Side-chain replacements in a nanobody against a Carnobacterium DUF3958 protein

The target was a DUF3958 domain-containing protein from Carnobacterium: MGQQSRIDELQEQLRNITEDRYQTETDLRKLEQNTNDVQSIFQRVQHLFNEMSETWRKGEMSGQIANLQQETLHQQKGYLHDSEQDYEELQKKKKTLRDKEDELYYQKLTLSRKEQTHGH

The starting nanobody, numbered sequentially along its chain, was: QVQLQESGGGLVQAGGSLRLSCTYSGQTFFFHTMGWFRQAPGKERETVATIGPVKGSTQYADAVKGRFTISRDNAKDTVYLEMNSLKPEDTAVYYCASLRSSSDSGEFDNWGQGTQVTVSS

Backbone model:
Amino acid sequence: MGQQSRIDELQEQLRNITEDRYQTETDLRKLEQNTNDVQSIFQRVQHLFNEMSETWRKGEMSGQIANLQQETLHQQKGYLHDSEQDYEELQKKKKTLRDKEDELYYQKLTLSRKEQTHGH
Amino acid sequence: QVQLQESGGGLVQAGGSLRLSCTYSGQTFFFHTMGWFRQAPGKERETVATIGPVKGSTQYADAVKGRFTISRDNAKDTVYLEMNSLKPEDTAVYYCASLRSSSDSGEFDNWGQGTQVTVSS
Repeated sequence: MGQQSRIDELQEQLRNITEDRYQTETDLRKLEQNTNDVQSIFQRVQHLFNEMSETWRKGEMSGQIANLQQETLHQQKGYLHDSEQDYEELQKKKKTLRDKEDELYYQKLTLSRKEQTHGH
Repeated sequence: QVQLQESGGGLVQAGGSLRLSCTYSGQTFFFHTMGWFRQAPGKERETVATIGPVKGSTQYADAVKGRFTISRDNAKDTVYLEMNSLKPEDTAVYYCASLRSSSDSGEFDNWGQGTQVTVSS
């Protein structure tokens, strides 16, 4: 009775940890997709600035275009840095949840074997 | 610690093809610029191709444009160099390298041990 109640508690904890791990994996995929989409936007903007630089090469706007291009590159680098930090945090969370999942699984398995072998 | 492991080198006849692979053992491959470099005996190491983070914008040395293709598989943390129309001049040790895209230095800071490519005439 007490052993089965404890097994049931471990099973509920394991289910919750497994669900959290799956959600974390989903969040990683969303972060990768969002990062890819944002990089596509930056690449299109860089292409636009390259065309503007060709058009205004000898004009009064050339310095202003160069400054905007530099600011955009800076924003892109900052975005990648922030996205990478978020990615590292999610990867750590996934590893922590996987380790907890393994621990709970082995605790449940061990307790189930004792119940079967002792018959009490 | 990040480790880079090249594979796929070997001996091939001129005009042949070869595909190099490089696996990255770190956590943030997706955010790294990856590169292939080569060094022939008695020569300085030179850039062959690079691929940027995420979508992977590519750049190639003039000597290999149209013949070599760099690609990445972010699910496998692997970068590839597909080499076609190989010439004896392509004979070298090929190195894989990585650069964190947020780095201010711009210098590749992790290097593989290299794989030998030999193109016989």

All structures and outcomes here were computed predictions of the interface, and none was checked by experiment.

The first candidate carried Gln27Tyr in the nanobody's CDR1, where the glutamine had only grazed target Tyr87 and Gln91. It ranked far better than the start and became the best design so far. Tyr27 lay against target Glu88, Gln91, Lys92 and Lys95, probably because a broad ring could cover the carbon stems of these long polar side chains.

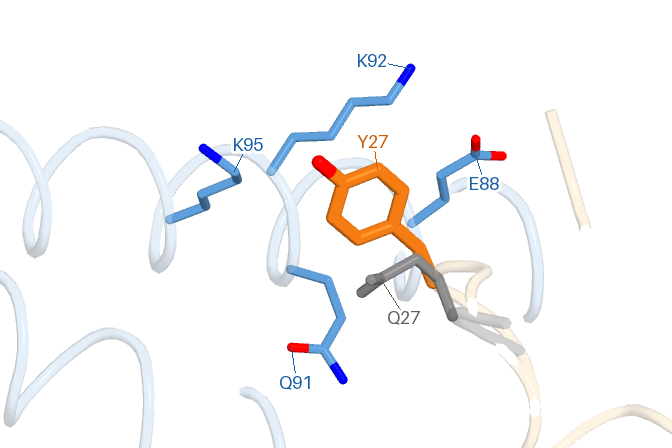
Gln27Tyr is shown with the old side chain gray, the new one orange, and target Glu88, Gln91, Lys92 and Lys95 blue. In every panel, a dashed line is a polar contact in that particular model; some don't hold up in repeat predictions, and the text doesn't count them.

The next candidate combined Phe31Lys in CDR1, Val54Thr in CDR2 and Arg100His in CDR3. On the target, Phe31 had touched Thr35, Ser83, Glu84 and Tyr87, Val54 had met Thr35 and Asn36, and Arg100 had formed a salt bridge with Glu84. The combination ranked far worse, and the nanobody could not be placed reliably. Losing the ring or the salt bridge may have been responsible, but the effects could not be separated.

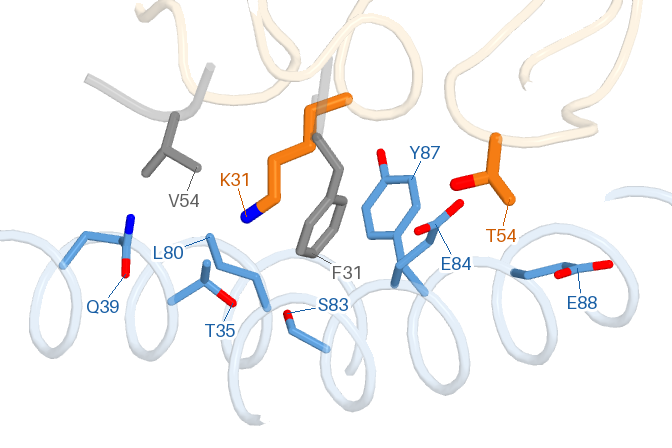
Phe31Lys and Val54Thr are shown with target residues including Thr35, Gln39, Glu84 and Tyr87.

Tyr27Ile put a branched aliphatic side chain where the ring had rested on target Glu88, Gln91, Lys92 and Lys95. This was expected to hurt, and tyrosine stayed. Ile27 reached only Glu88, apparently being too short to span that stretch of helix.

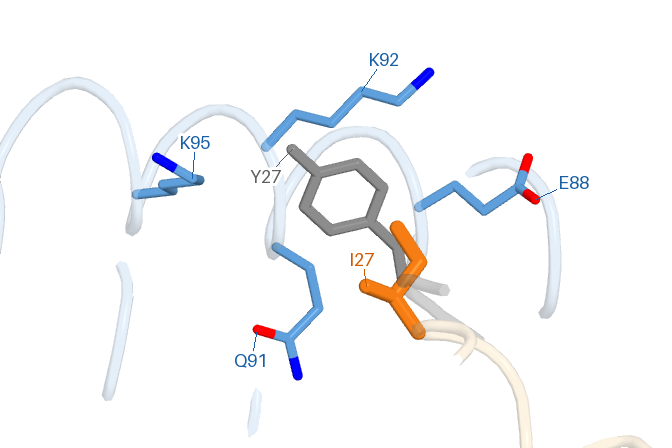
Tyr27Ile is shown beside target Glu88, Gln91, Lys92 and Lys95.

Phe31Thr exchanged the ring that touched target Thr35, Ser83, Glu84 and Tyr87 for a small polar group. The candidate ranked far worse and was dropped. No dependable binding arrangement emerged, suggesting that the ring anchored the nanobody between the target's helices.

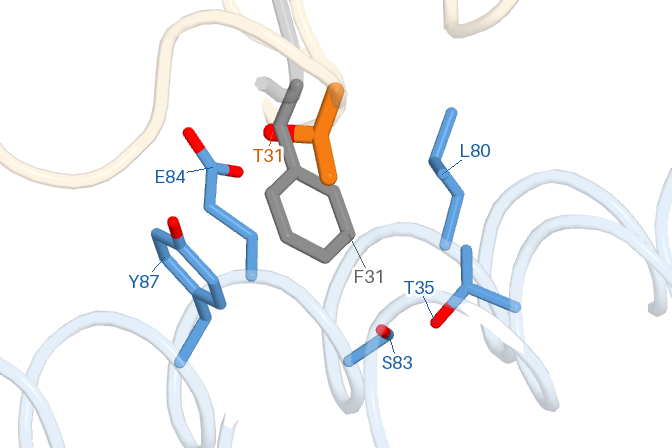
Phe31Thr is shown among target Thr35, Leu80, Ser83, Glu84 and Tyr87.

Tyr27Phe removed just the hydroxyl from the residue lying along target Glu88, Gln91, Lys92 and Lys95. It ranked worse than the best design so far. Phe27 kept the same neighbours, so the contacts did not explain the difference.

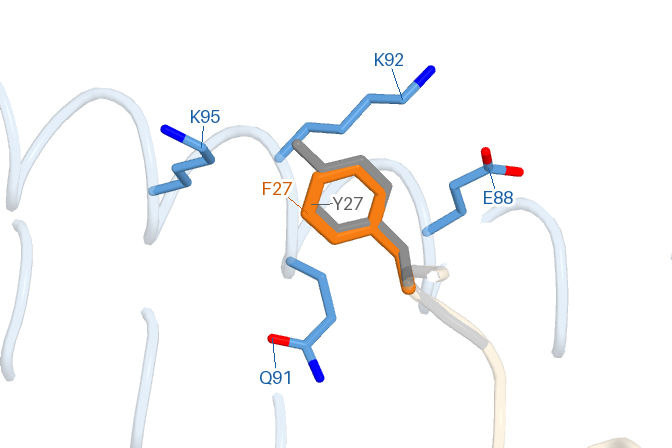
Tyr27Phe is shown with target Glu88, Gln91, Lys92 and Lys95.

In CDR3, Asp104Tyr replaced an aspartate that by then made only marginal contact with target Lys77. The replacement was expected to help and was carried forward with Tyr27. Tyr104 hydrogen-bonded to target His74 and leaned on Lys77. Nearby, binder Ser101 gained a backbone hydrogen bond to Lys77, and binder Ser102 reached target Leu80. The larger side chain probably seated the whole loop more closely.

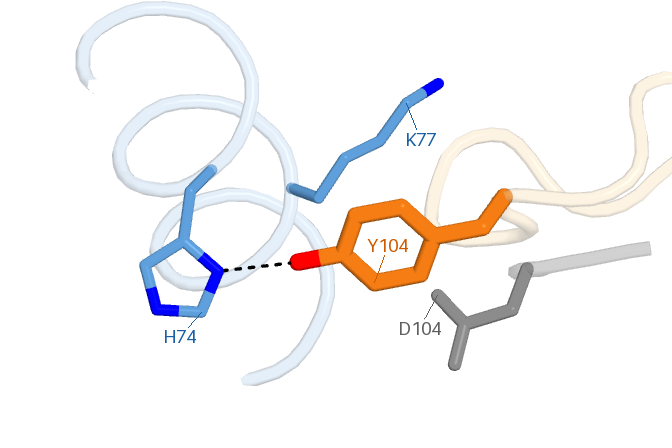
Asp104Tyr is shown beside target His74 and Lys77.

Ser102Arg placed a long, charged side chain where serine had sat against target Leu80 and His81. It ranked far worse and was not kept. Arg102 retained only His81, while binder Ser101 lost its backbone bond to target Lys77 and bonded to Glu84 instead. Arginine may have been too bulky for the loop to hold its position.

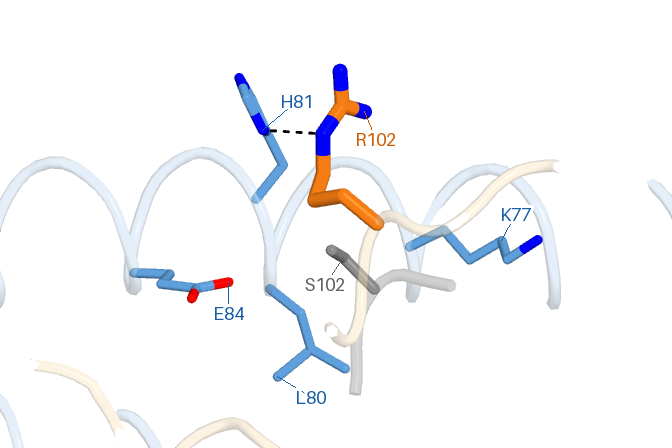
Ser102Arg is shown with target Lys77, Leu80, His81 and Glu84.

Another candidate joined Tyr27Gln, His32Ser and Ser101Leu. Tyr27 had covered the target patch from Glu88 to Lys95, His32 in CDR1 had skimmed target Glu84, and Ser101 had made the backbone bond to Lys77. Together they were expected to hurt greatly, and none was retained. The nanobody shifted, leaving Gln27 with faint contacts and Ser32 with no consistent partner. Leu101 met target Leu80, His81 and Glu84, but binder Thr28 lost its hold on Glu84. Given the first candidate, removing Tyr27 likely contributed.

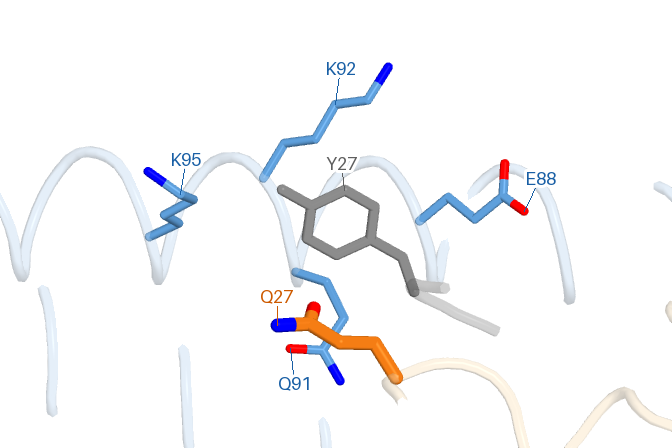
Tyr27Gln is shown near target Glu88, Gln91, Lys92 and Lys95.

Phe30Asn, Phe31Arg and Tyr104Gln were then tried together. On the target, Phe30 of CDR1 had touched Glu32, Thr35, Asn36 and Tyr87, Phe31 had met Thr35, Ser83, Glu84 and Tyr87, and Tyr104 had engaged His74 and Lys77. This candidate ranked far worse than the best design so far and gave no trustworthy complex. Replacing the rings with polar groups presumably removed too much packing surface, though no single replacement could be blamed.

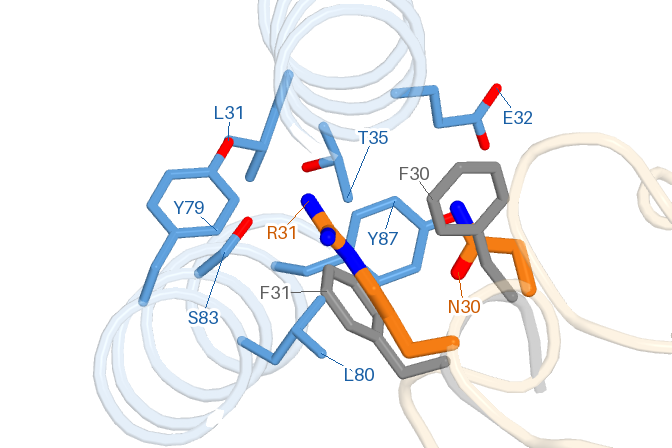
Phe31Arg and Phe30Asn are laid onto the earlier design's pose, with target residues including Glu32, Thr35, Ser83 and Tyr87.

Thr28His altered a CDR1 residue that hydrogen-bonded to target Glu84 and nestled against Glu84 and Glu88. The result ranked far worse, so threonine remained. The nanobody's placement became uncertain, perhaps because histidine could not reproduce the hydroxyl's bond in so small a space.

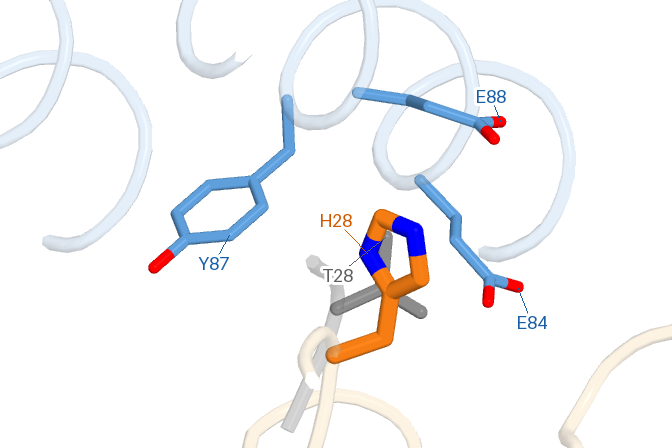
Thr28His is shown with target Glu84, Tyr87 and Glu88.

Tyr27Asn set a short amide in place of the ring spanning target Glu88, Gln91, Lys92 and Lys95. It was expected to hurt badly and was discarded. Asn27 merely brushed the helix, consistent with this position needing both reach and a flat face.

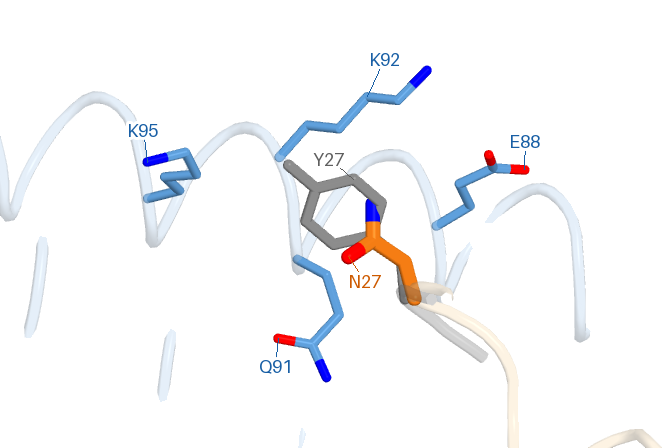
Tyr27Asn is shown alongside target Glu88, Gln91, Lys92 and Lys95.

Phe31Val offered a smaller hydrophobic group at the site bordered by target Thr35, Ser83, Glu84 and Tyr87. It ranked far worse than the best design so far, with no reliable fit to the target. Hydrophobicity alone seemed insufficient without the ring's size and shape.

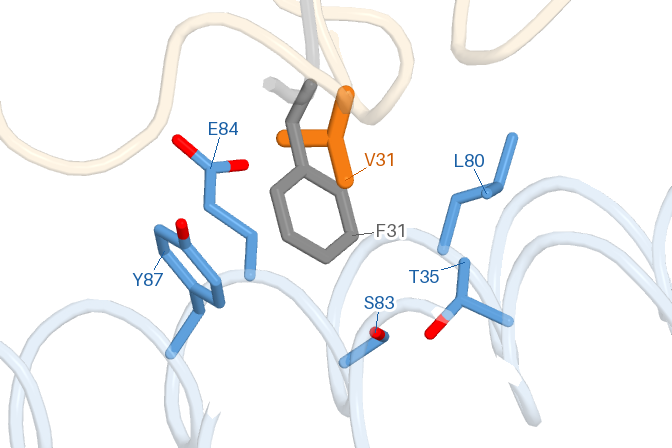
Phe31Val is shown among target Thr35, Leu80, Ser83, Glu84 and Tyr87.

The next candidate carried Phe31Tyr, Val54Gly and Ser103Gln. Phe31 had occupied that same site, Val54 had touched target Gln39, and Ser103 in CDR3 had made a backbone hydrogen bond to target Lys77. It ranked better, and all three replacements entered the best design so far. Tyr31 kept the ring's contacts, reached target Leu80 and hydrogen-bonded to Thr35 and Ser83. Gly54 and Gln103 made little contact. Binder Lys55 gained a backbone bond to target Asn36, while Phe30 let go of Asn36 and Tyr27 of Lys95. A ring tipped with a hydroxyl plausibly suited a site lined with threonine and serine, but its contribution was not isolated.

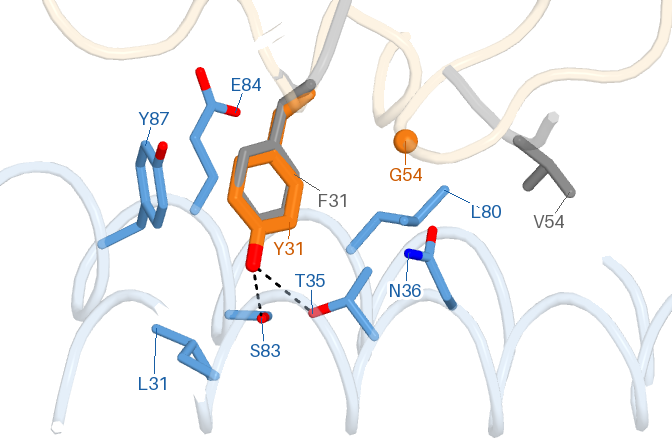
Phe31Tyr and Val54Gly are shown with target residues including Thr35, Asn36, Leu80 and Ser83.

Phe30Ser shortened the side chain resting on target Glu32, Thr35 and Tyr87. This was expected to hurt, and phenylalanine stayed. Ser30 scarcely reached Tyr87. Binder Tyr31 gained a bond to the backbone of target Ser83 but lost its Thr35 bond and Leu80 contact, suggesting that Phe30 also helped position its neighbour.

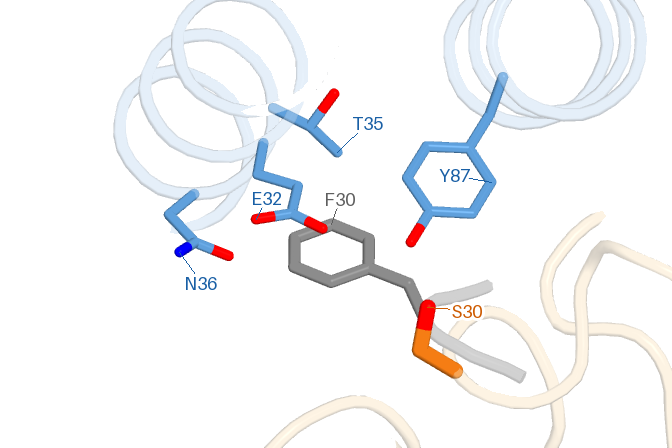
Phe30Ser is shown with target Glu32, Thr35, Asn36 and Tyr87.

Phe30Ala left a methyl group where the ring had met target Glu32, Thr35 and Tyr87. It too ranked worse than the best design so far. Ala30 had no lasting contact and, as with serine, binder Tyr31 lost target Leu80 and binder Lys55 lost its bond to Asn36. The shared cause was probably the missing bulk.

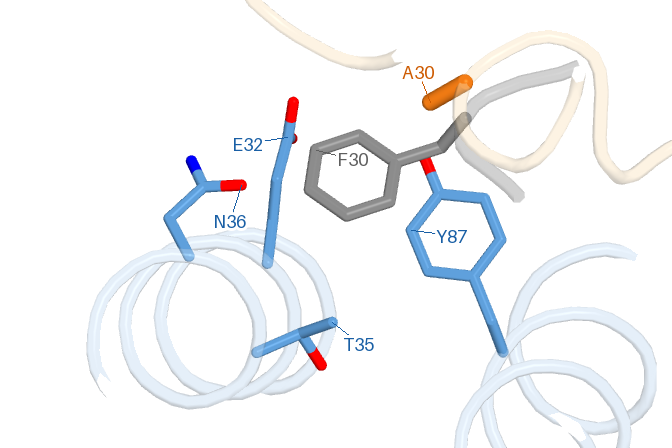
Phe30Ala is shown beside target Glu32, Thr35, Asn36 and Tyr87.

Tyr31Arg replaced the residue that bonded to target Thr35 and Ser83 and pressed against Leu80, Glu84 and Tyr87. The candidate ranked far worse and was set aside. No credible complex was predicted. Even with Glu84 nearby, a flexible positive side chain appeared unable to stand in for the ring.

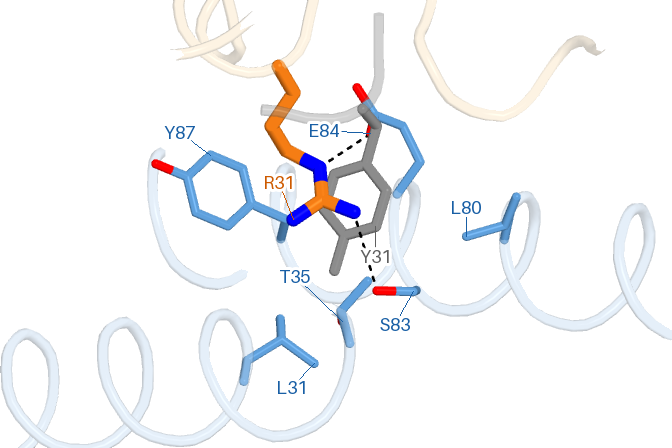
Tyr31Arg is shown among target Leu31, Thr35, Leu80, Ser83, Glu84 and Tyr87.

Phe30Tyr, Ser102Gly and Tyr104His came as a set. On the target, Phe30 had touched Glu32, Thr35 and Tyr87, Ser102 had met Leu80 and His81, and Tyr104 had held His74 and Lys77. The set ranked far worse and was not adopted. Tyr30 kept Glu32 and Tyr87 and hydrogen-bonded to target Asn36, but Gly102 only grazed Lys77, His104 found no stable partner, and binder Ser101 lost its backbone bond. A loosened CDR3 was a likely cause, although the replacements were not tested separately.

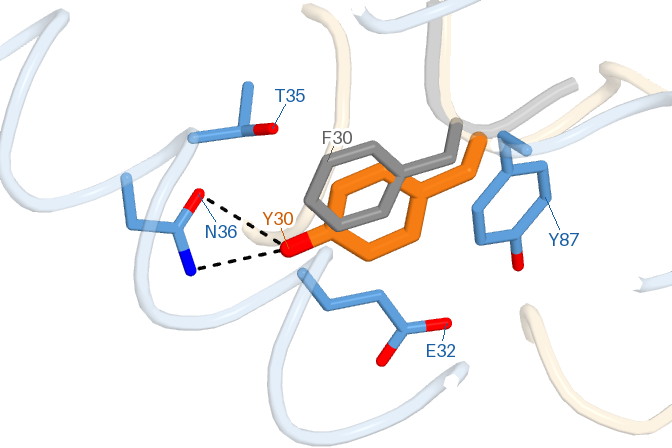
Phe30Tyr is shown with target Glu32, Thr35, Asn36 and Tyr87.

The best design overall carried Gln27Tyr, Phe31Tyr, Val54Gly, Ser103Gln and Asp104Tyr. It ranked far better than the start, with a confidently predicted interface, and its sequence was: QVQLQESGGGLVQAGGSLRLSCTYSGYTFFYHTMGWFRQAPGKERETVATIGPGKGSTQYADAVKGRFTISRDNAKDTVYLEMNSLKPEDTAVYYCASLRSSQYSGEFDNWGQGTQVTVSS

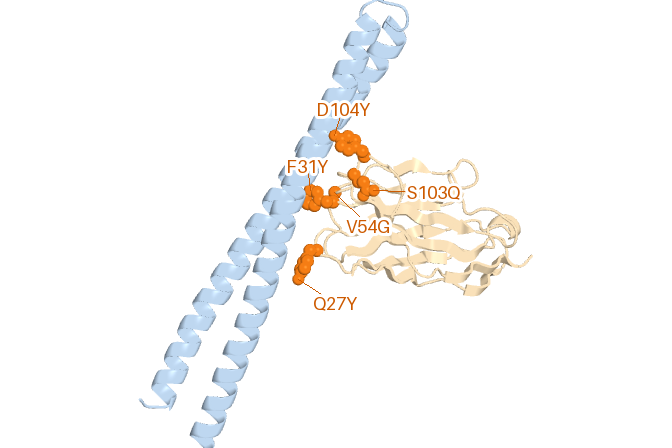
The whole final complex is shown with the target pale blue, the binder pale orange, and side chains that differ from the start as orange spheres.

Against this helical, largely polar surface, the predictions favored aromatic side chains, especially in CDR1. Binder position 27 did best with tyrosine along target Glu88, Gln91 and Lys92, and position 30 with phenylalanine against Glu32, Thr35 and Tyr87. Position 31 called for a ring, with tyrosine able to bond to target Thr35 and Ser83. In CDR3, tyrosine at 104 was preferred to aspartate beside target His74 and Lys77, despite giving up a complementary charge.

The favored designs also kept binder Thr28 and Arg100 on target Glu84, the backbone bond from binder Ser101 to Lys77, and a small serine at 102 against Leu80 and His81. The predictions argued against amide or aliphatic side chains at 27, histidine at 28, small residues at 30, small or positively charged ones at 31, and arginine at 102.